# Antibody loop substitutions against a CarboxypepD_reg-like domain

The starting design is an antibody Fv that sits on a patch of strands and loops of its target, a CarboxypepD_reg-like domain-containing protein from Bacteroidota. Structures are modelled, and every verdict on stronger, weaker or unchanged binding comes from computation rather than measurement.

Target sequence: MWEISMDIIDLSKKSISGKIFNSKTKEPLINAKLTLSVEQNGSTKKIALISNENGIYQAELNGKLKKIEVEYIAYRNLKIDVEKL

Starting design: VH: EVQLQQSGPELVKPGASVKISCKTSGYTLNVPYSYWVKQSLGKSLEWIGGNPTYTGTATYKQFFKGKATLTVDKSSSTAYMELRSLTSEDSAVYYCARYAFSPASNMFFWGQGTSVTVSS VL: DIVMTQSQKFMSTSVGDRVSVTCKSSQNVDTNVAWYQQKPGQSPKALIYSASTRFSGVPDHFTGSGSGTDFTLTISNVQSADLAEYFCQQTSDRVLTFGGGTKLEIK

HC and LC mark heavy and light chain residues, numbered sequentially along each chain; residues without a chain label belong to the target. HC Phe101 lies against Asn31, Lys33 and Glu71 through Ile73, while HC Pro103 covers Ala48 through Ile50. HC Tyr33, HC Tyr99, LC Thr91 and LC Leu96 gather around Ile73. The LC also forms hydrogen bonds with Ala74, Arg76 and Asn77, and LC Asp30 makes a salt bridge with Lys79.

Each mutant is made from, and compared with, the reference: the best design so far.

## The CDR3 loops of both chains

HC F108L leaves predicted affinity about where it was. Neither phenylalanine nor leucine at this CDR3 position keeps a lasting contact with the target, which probably explains the indifference. The starting design remains the reference.

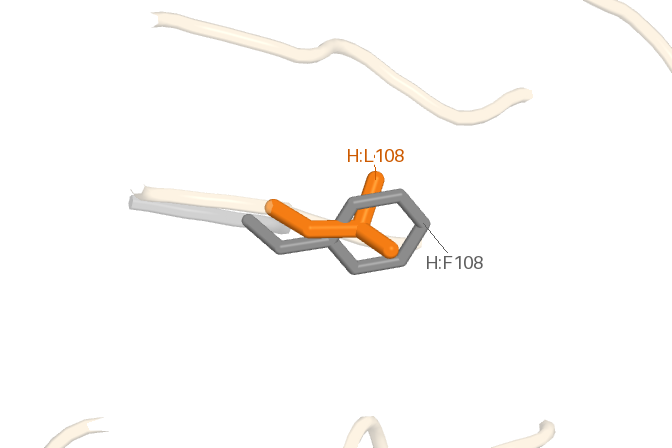
HC F108L has no target residue near enough to draw; close-ups show old side chains in gray, new ones in orange and target residues in blue. These views use one predicted model apiece and draw its polar contacts as dashes; the text follows the consensus of the predictions, so the two can differ.

LC D93L has a neutral predicted effect. The aspartate only grazes Ala74, whereas leucine rests against Arg76, and neighboring LC Ser92 gains a backbone hydrogen bond with Tyr75. These additions bring no evident benefit, and the substitution is not kept.

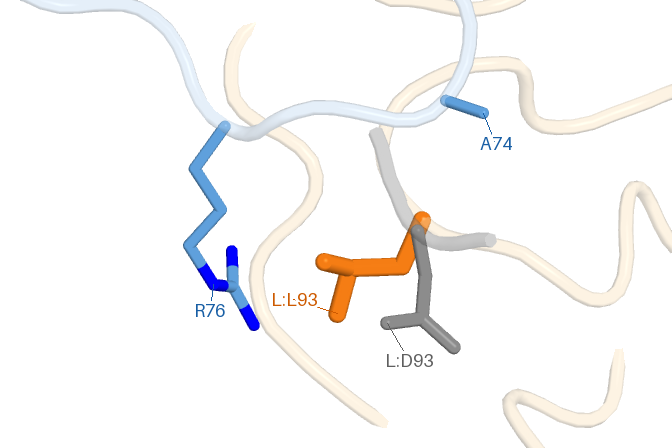
LC D93L is shown with Ala74 and Arg76.

HC F101L is predicted to impair binding. Phenylalanine spans Asn31, Lys33, Glu71, Tyr72 and Ile73, and its backbone hydrogen-bonds to Asn31. Leucine gives these up and leans on Ile50 instead. HC Ser102 also loses its backbone hydrogen bond to Lys33, although LC Ser50 gains a hydrogen bond to Glu71. A smaller, branched side chain seems unable to cover the surface that a flat ring does, so phenylalanine stays.

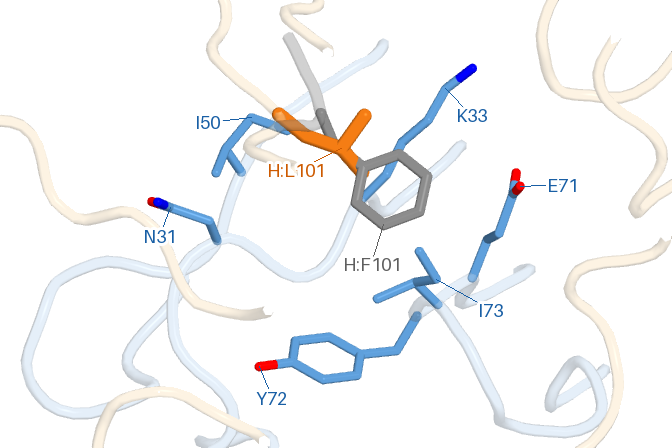
HC F101L is shown among Asn31, Lys33, Ile50, Glu71, Tyr72 and Ile73.

Combining HC F101L with LC R94S gives a poorer predicted binder. This time the leucine touches only Asn31. LC Ser94 keeps the arginine's contact with Trp2 and adds a backbone hydrogen bond with Ala74, but the bonds from HC Ser102 to Lys33 and from LC Gln27 to Arg76 disappear. Because HC F101L is unfavorable alone, the loss need not involve the serine. Both substitutions are dropped.

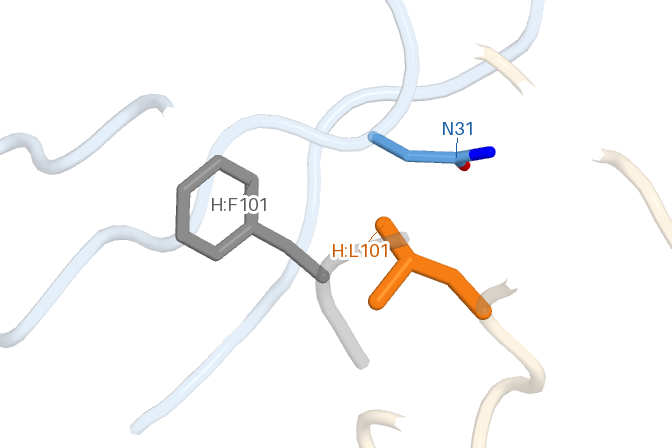
HC F101L is shown beside Asn31, with the old binder superposed on the new pose.

With HC F101Y, predicted affinity rises. Tyrosine preserves the phenylalanine's contacts and adds a hydrogen bond to the backbone of Ile73. Nearby, HC Pro32 now reaches Tyr72 and HC Tyr33 reaches Ala74. Together with the leucine mutants, this suggests that the site needs an aromatic ring and has a polar partner waiting for a hydroxyl. This mutant becomes the reference.

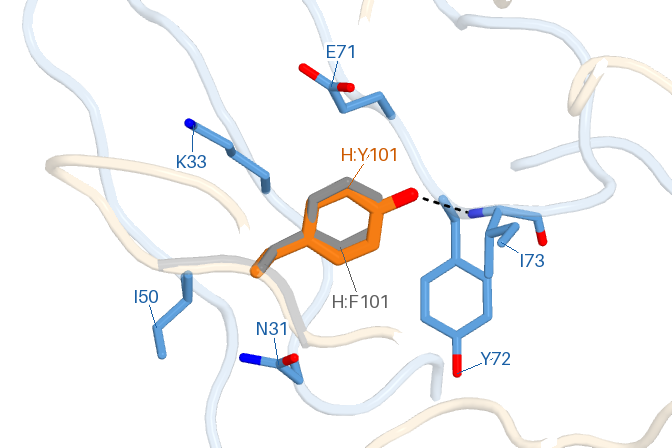
HC F101Y is shown with Asn31, Lys33, Ile50, Glu71, Tyr72 and Ile73.

The pair LC S92G and LC R94A is predicted to preserve binding. The glycine backbone still hydrogen-bonds to Arg76, and alanine retains the Trp2 contact while adding a backbone bond with Ala74. LC Asn32, however, loses its hydrogen bond to Asn77. Gains and losses may cancel, or the original side chains may contribute little. The reference is unchanged.

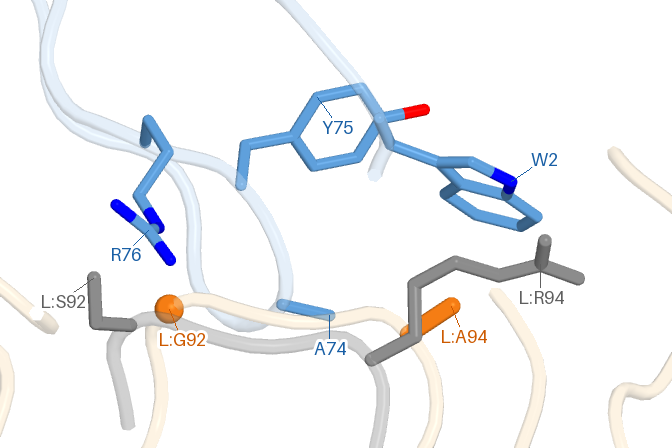
LC S92G and LC R94A are shown with Trp2, Ala74, Tyr75 and Arg76.

For HC S102G with LC L96E, the predicted effect is strongly negative. The mutant cannot be placed reliably on the target, so its contacts are unknown. In the reference, the HC Ser102 backbone bonds to Lys33, and LC Leu96 lies against Ile73 and Ala74. Glutamate could put a charge against this nonpolar surface, and glycine could loosen HC CDR3, but the two effects cannot be separated. Neither substitution is retained.

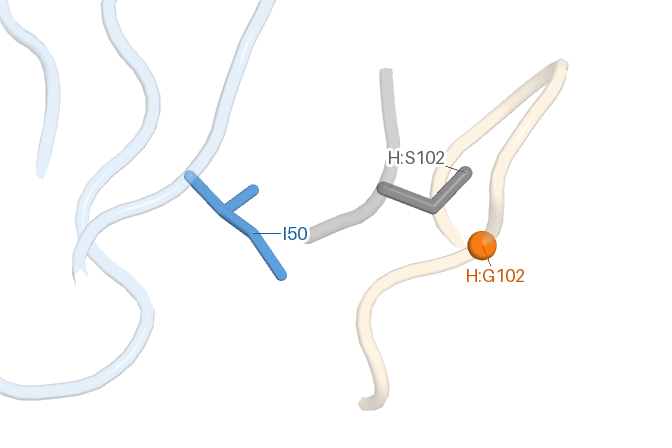
HC S102G is shown near Ile50, with the mutant superposed on the earlier design's pose.

## HC CDR1, HC CDR2 and LC CDR1

HC Y54G makes no appreciable difference to predicted affinity. The CDR2 tyrosine rests on Ile30, and glycine has no persistent contact at all. Losing a whole ring so cheaply suggests that this contact is peripheral. The reference keeps its tyrosine.

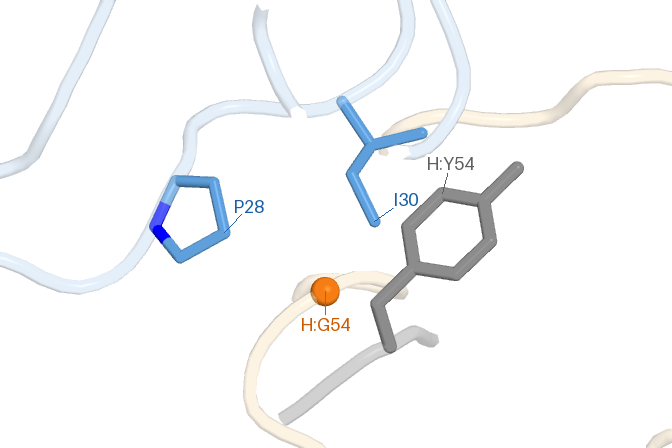
HC Y54G is shown next to Pro28 and Ile30.

HC P32V with HC P52F is predicted to improve binding. In CDR1, valine touches Asn31 and Tyr72, as proline did. In CDR2, a proline that only brushed Tyr72 becomes a phenylalanine lying against Trp2, Tyr72 and Tyr75. HC Tyr54 gains a hydrogen bond to Asn31 and HC Asn106 gains one to Glu71, while HC Tyr33 loses contact with Ala74. Better filling of the space beside the aromatic residues could explain the gain, as could the backbone freedom that comes with replacing prolines. Neither substitution can be credited alone, and both enter the reference.

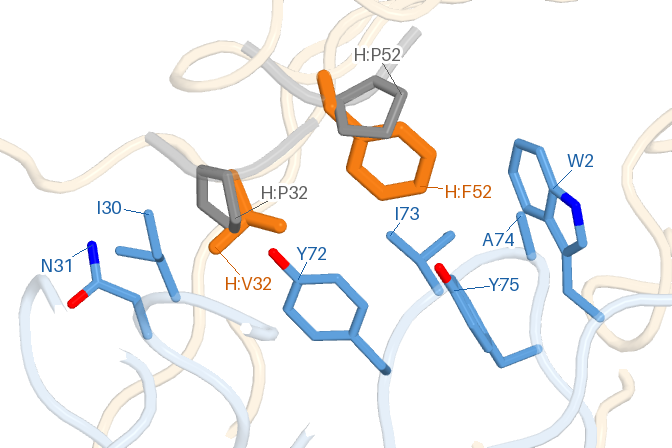
HC P32V and HC P52F are shown with Trp2, Ile30, Asn31 and Tyr72 through Tyr75.

HC Y54H is an equivalent predicted binder. Histidine keeps the contact with Ile30 but lacks the tyrosine's hydrogen bond to Asn31. As with glycine, the position appears tolerant, and the substitution is set aside.

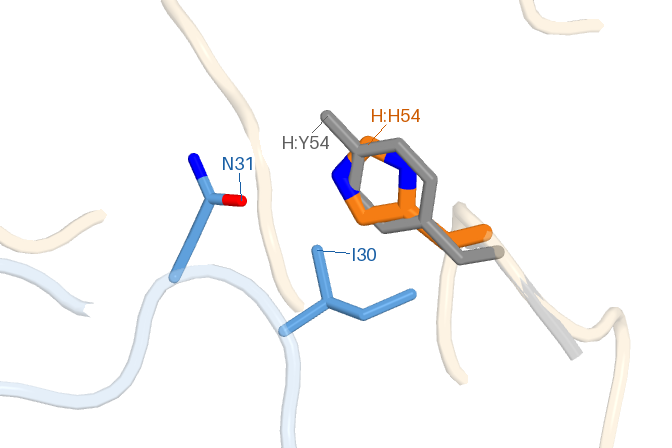
HC Y54H is shown with Ile30 and Asn31.

Predicted affinity falls with HC T59I and LC V29I together. HC Ile59 settles against Trp2, which the threonine only skimmed, while LC Ile29 loses the valine's marginal contact with Arg76. These small differences do not explain the decline, and the reference stands.

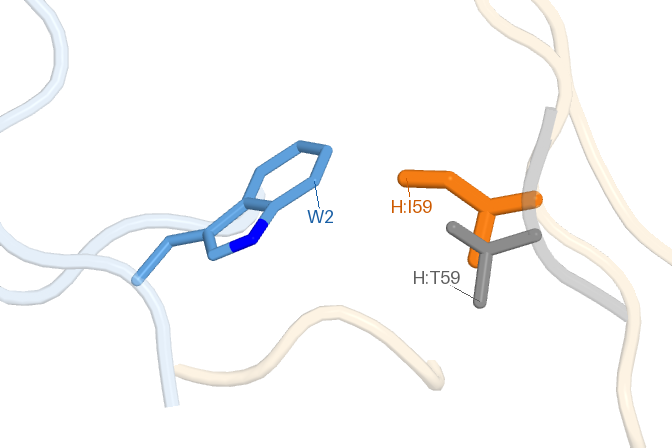
HC T59I is shown beside Trp2.

The mutant carrying LC N32Q and LC R94A is superior by the score. In CDR1, the asparagine already hydrogen-bonds to the Tyr75 backbone and to Asn77. Glutamine, one methylene longer, keeps these bonds, also reaches the Asn77 backbone, and lies against Arg76 and Asn77. LC Ala94 touches Trp2 just as arginine did. The contacts point toward the glutamine's longer reach, but it is not tested alone, so this remains an inference. Both substitutions are carried into the reference.

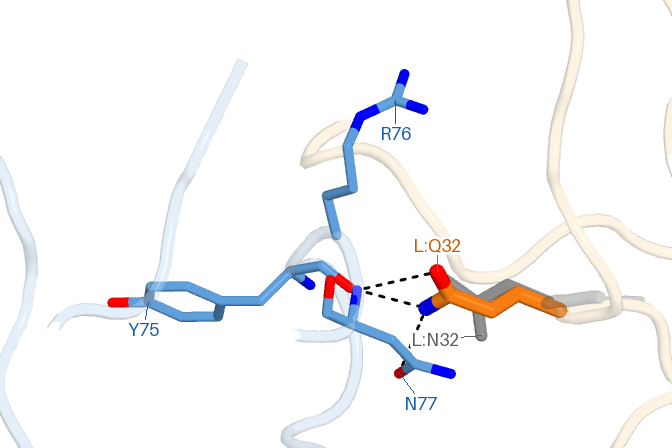
LC N32Q is shown with Tyr75, Arg76 and Asn77.

## HC CDR2 and LC CDR3

With HC Y54H and HC T55S, predicted affinity holds steady. Histidine now reproduces both the Ile30 contact and the Asn31 hydrogen bond. Serine hydrogen-bonds to Glu27, which the threonine hardly reached, but LC Ser92 loses its backbone bond with Arg76. A new polar contact at the edge may be worth little, or may be offset by that loss. The pair is not adopted.

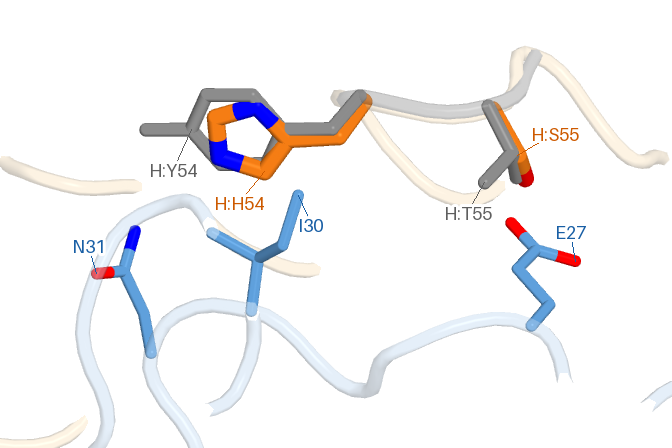
HC Y54H and HC T55S are shown with Glu27, Ile30 and Asn31.

HC F52E is neither superior nor inferior by the score. In the current reference, the phenylalanine lies against Tyr72 and Tyr75. Glutamate gives up Tyr72 but stays against Tyr75 and hydrogen-bonds to it. HC Tyr33 regains Ala74, and HC Thr55 meets Glu27. Polar contact apparently can stand in for aromatic packing here, so the earlier gain from replacing the prolines need not depend on a ring. Phenylalanine remains in the reference.

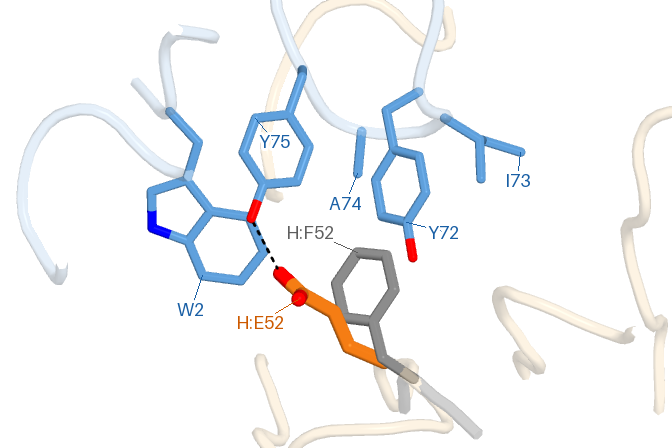
HC F52E is shown with Trp2 and Tyr72 through Tyr75.

HC F52E combined with LC S92A has no clear predicted effect. Glutamate again touches and hydrogen-bonds to Tyr75. Alanine keeps the serine's backbone bond with Arg76 and also rests against that residue, suggesting that the serine hydroxyl is dispensable. HC Tyr33 picks up Ala74, while HC Thr57 loses contact with Trp2. The reference does not change.

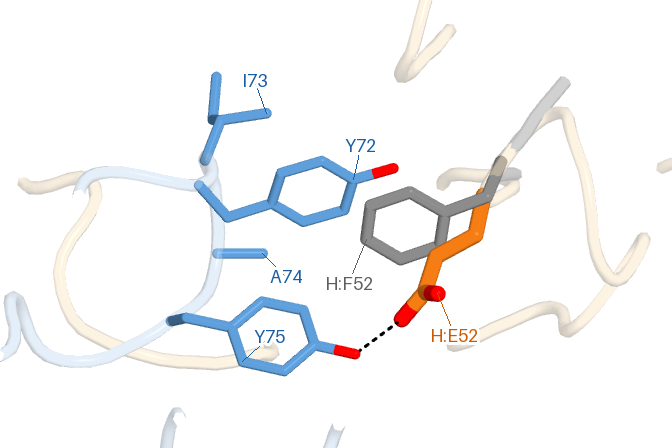
HC F52E, from the mutant that also carries LC S92A, is shown with Tyr72 through Tyr75.

## The complete interface

The best design overall carries HC P32V, HC P52F, HC F101Y, LC N32Q and LC R94A. It is a far better predicted binder than the starting design, and its interface is modelled with confidence.

Final design: VH: EVQLQQSGPELVKPGASVKISCKTSGYTLNVVYSYWVKQSLGKSLEWIGGNFTYTGTATYKQFFKGKATLTVDKSSSTAYMELRSLTSEDSAVYYCARYAYSPASNMFFWGQGTSVTVSS VL: DIVMTQSQKFMSTSVGDRVSVTCKSSQNVDTQVAWYQQKPGQSPKALIYSASTRFSGVPDHFTGSGSGTDFTLTISNVQSADLAEYFCQQTSDAVLTFGGGTKLEIK

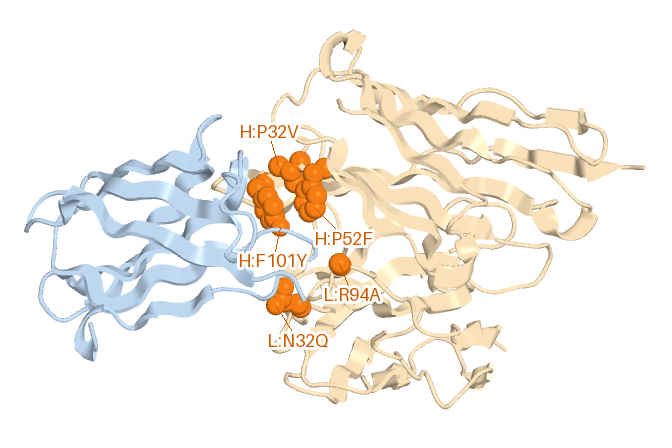
The whole final complex is shown with the target in pale blue, the binder in pale orange and side chains that differ from the start as orange spheres.

The predictions favor a binder centered on the target stretch from Glu71 to Asn77. The clearest preference is an aromatic ring at HC 101, ideally tyrosine, which covers Lys33, Glu71 and Tyr72 and hydrogen-bonds to the Ile73 backbone. HC Tyr33, HC Tyr99, LC Thr91 and LC Leu96 surround Ile73 with uncharged packing. Along Tyr75 to Asn77, the favored design uses the long amide of LC Gln32, adopted together with LC Ala94. HC Asn106 at Lys33 and Glu71, HC Pro103 at Ala48 and Ile50, and LC Asp30 at Lys79 persist, though no mutant tests them.

Valine at HC 32 and phenylalanine at HC 52 are favored as a pair over the prolines, with glutamate equally acceptable at HC 52. HC 54, HC 108 and LC 93 tolerate the replacements tried, and small side chains appear sufficient at LC 92 and LC 94. The predictions argue against leucine at HC 101, against HC Ile59 combined with LC Ile29, and most strongly against HC Gly102 combined with a glutamate at LC 96, beside the nonpolar Ile73 and Ala74.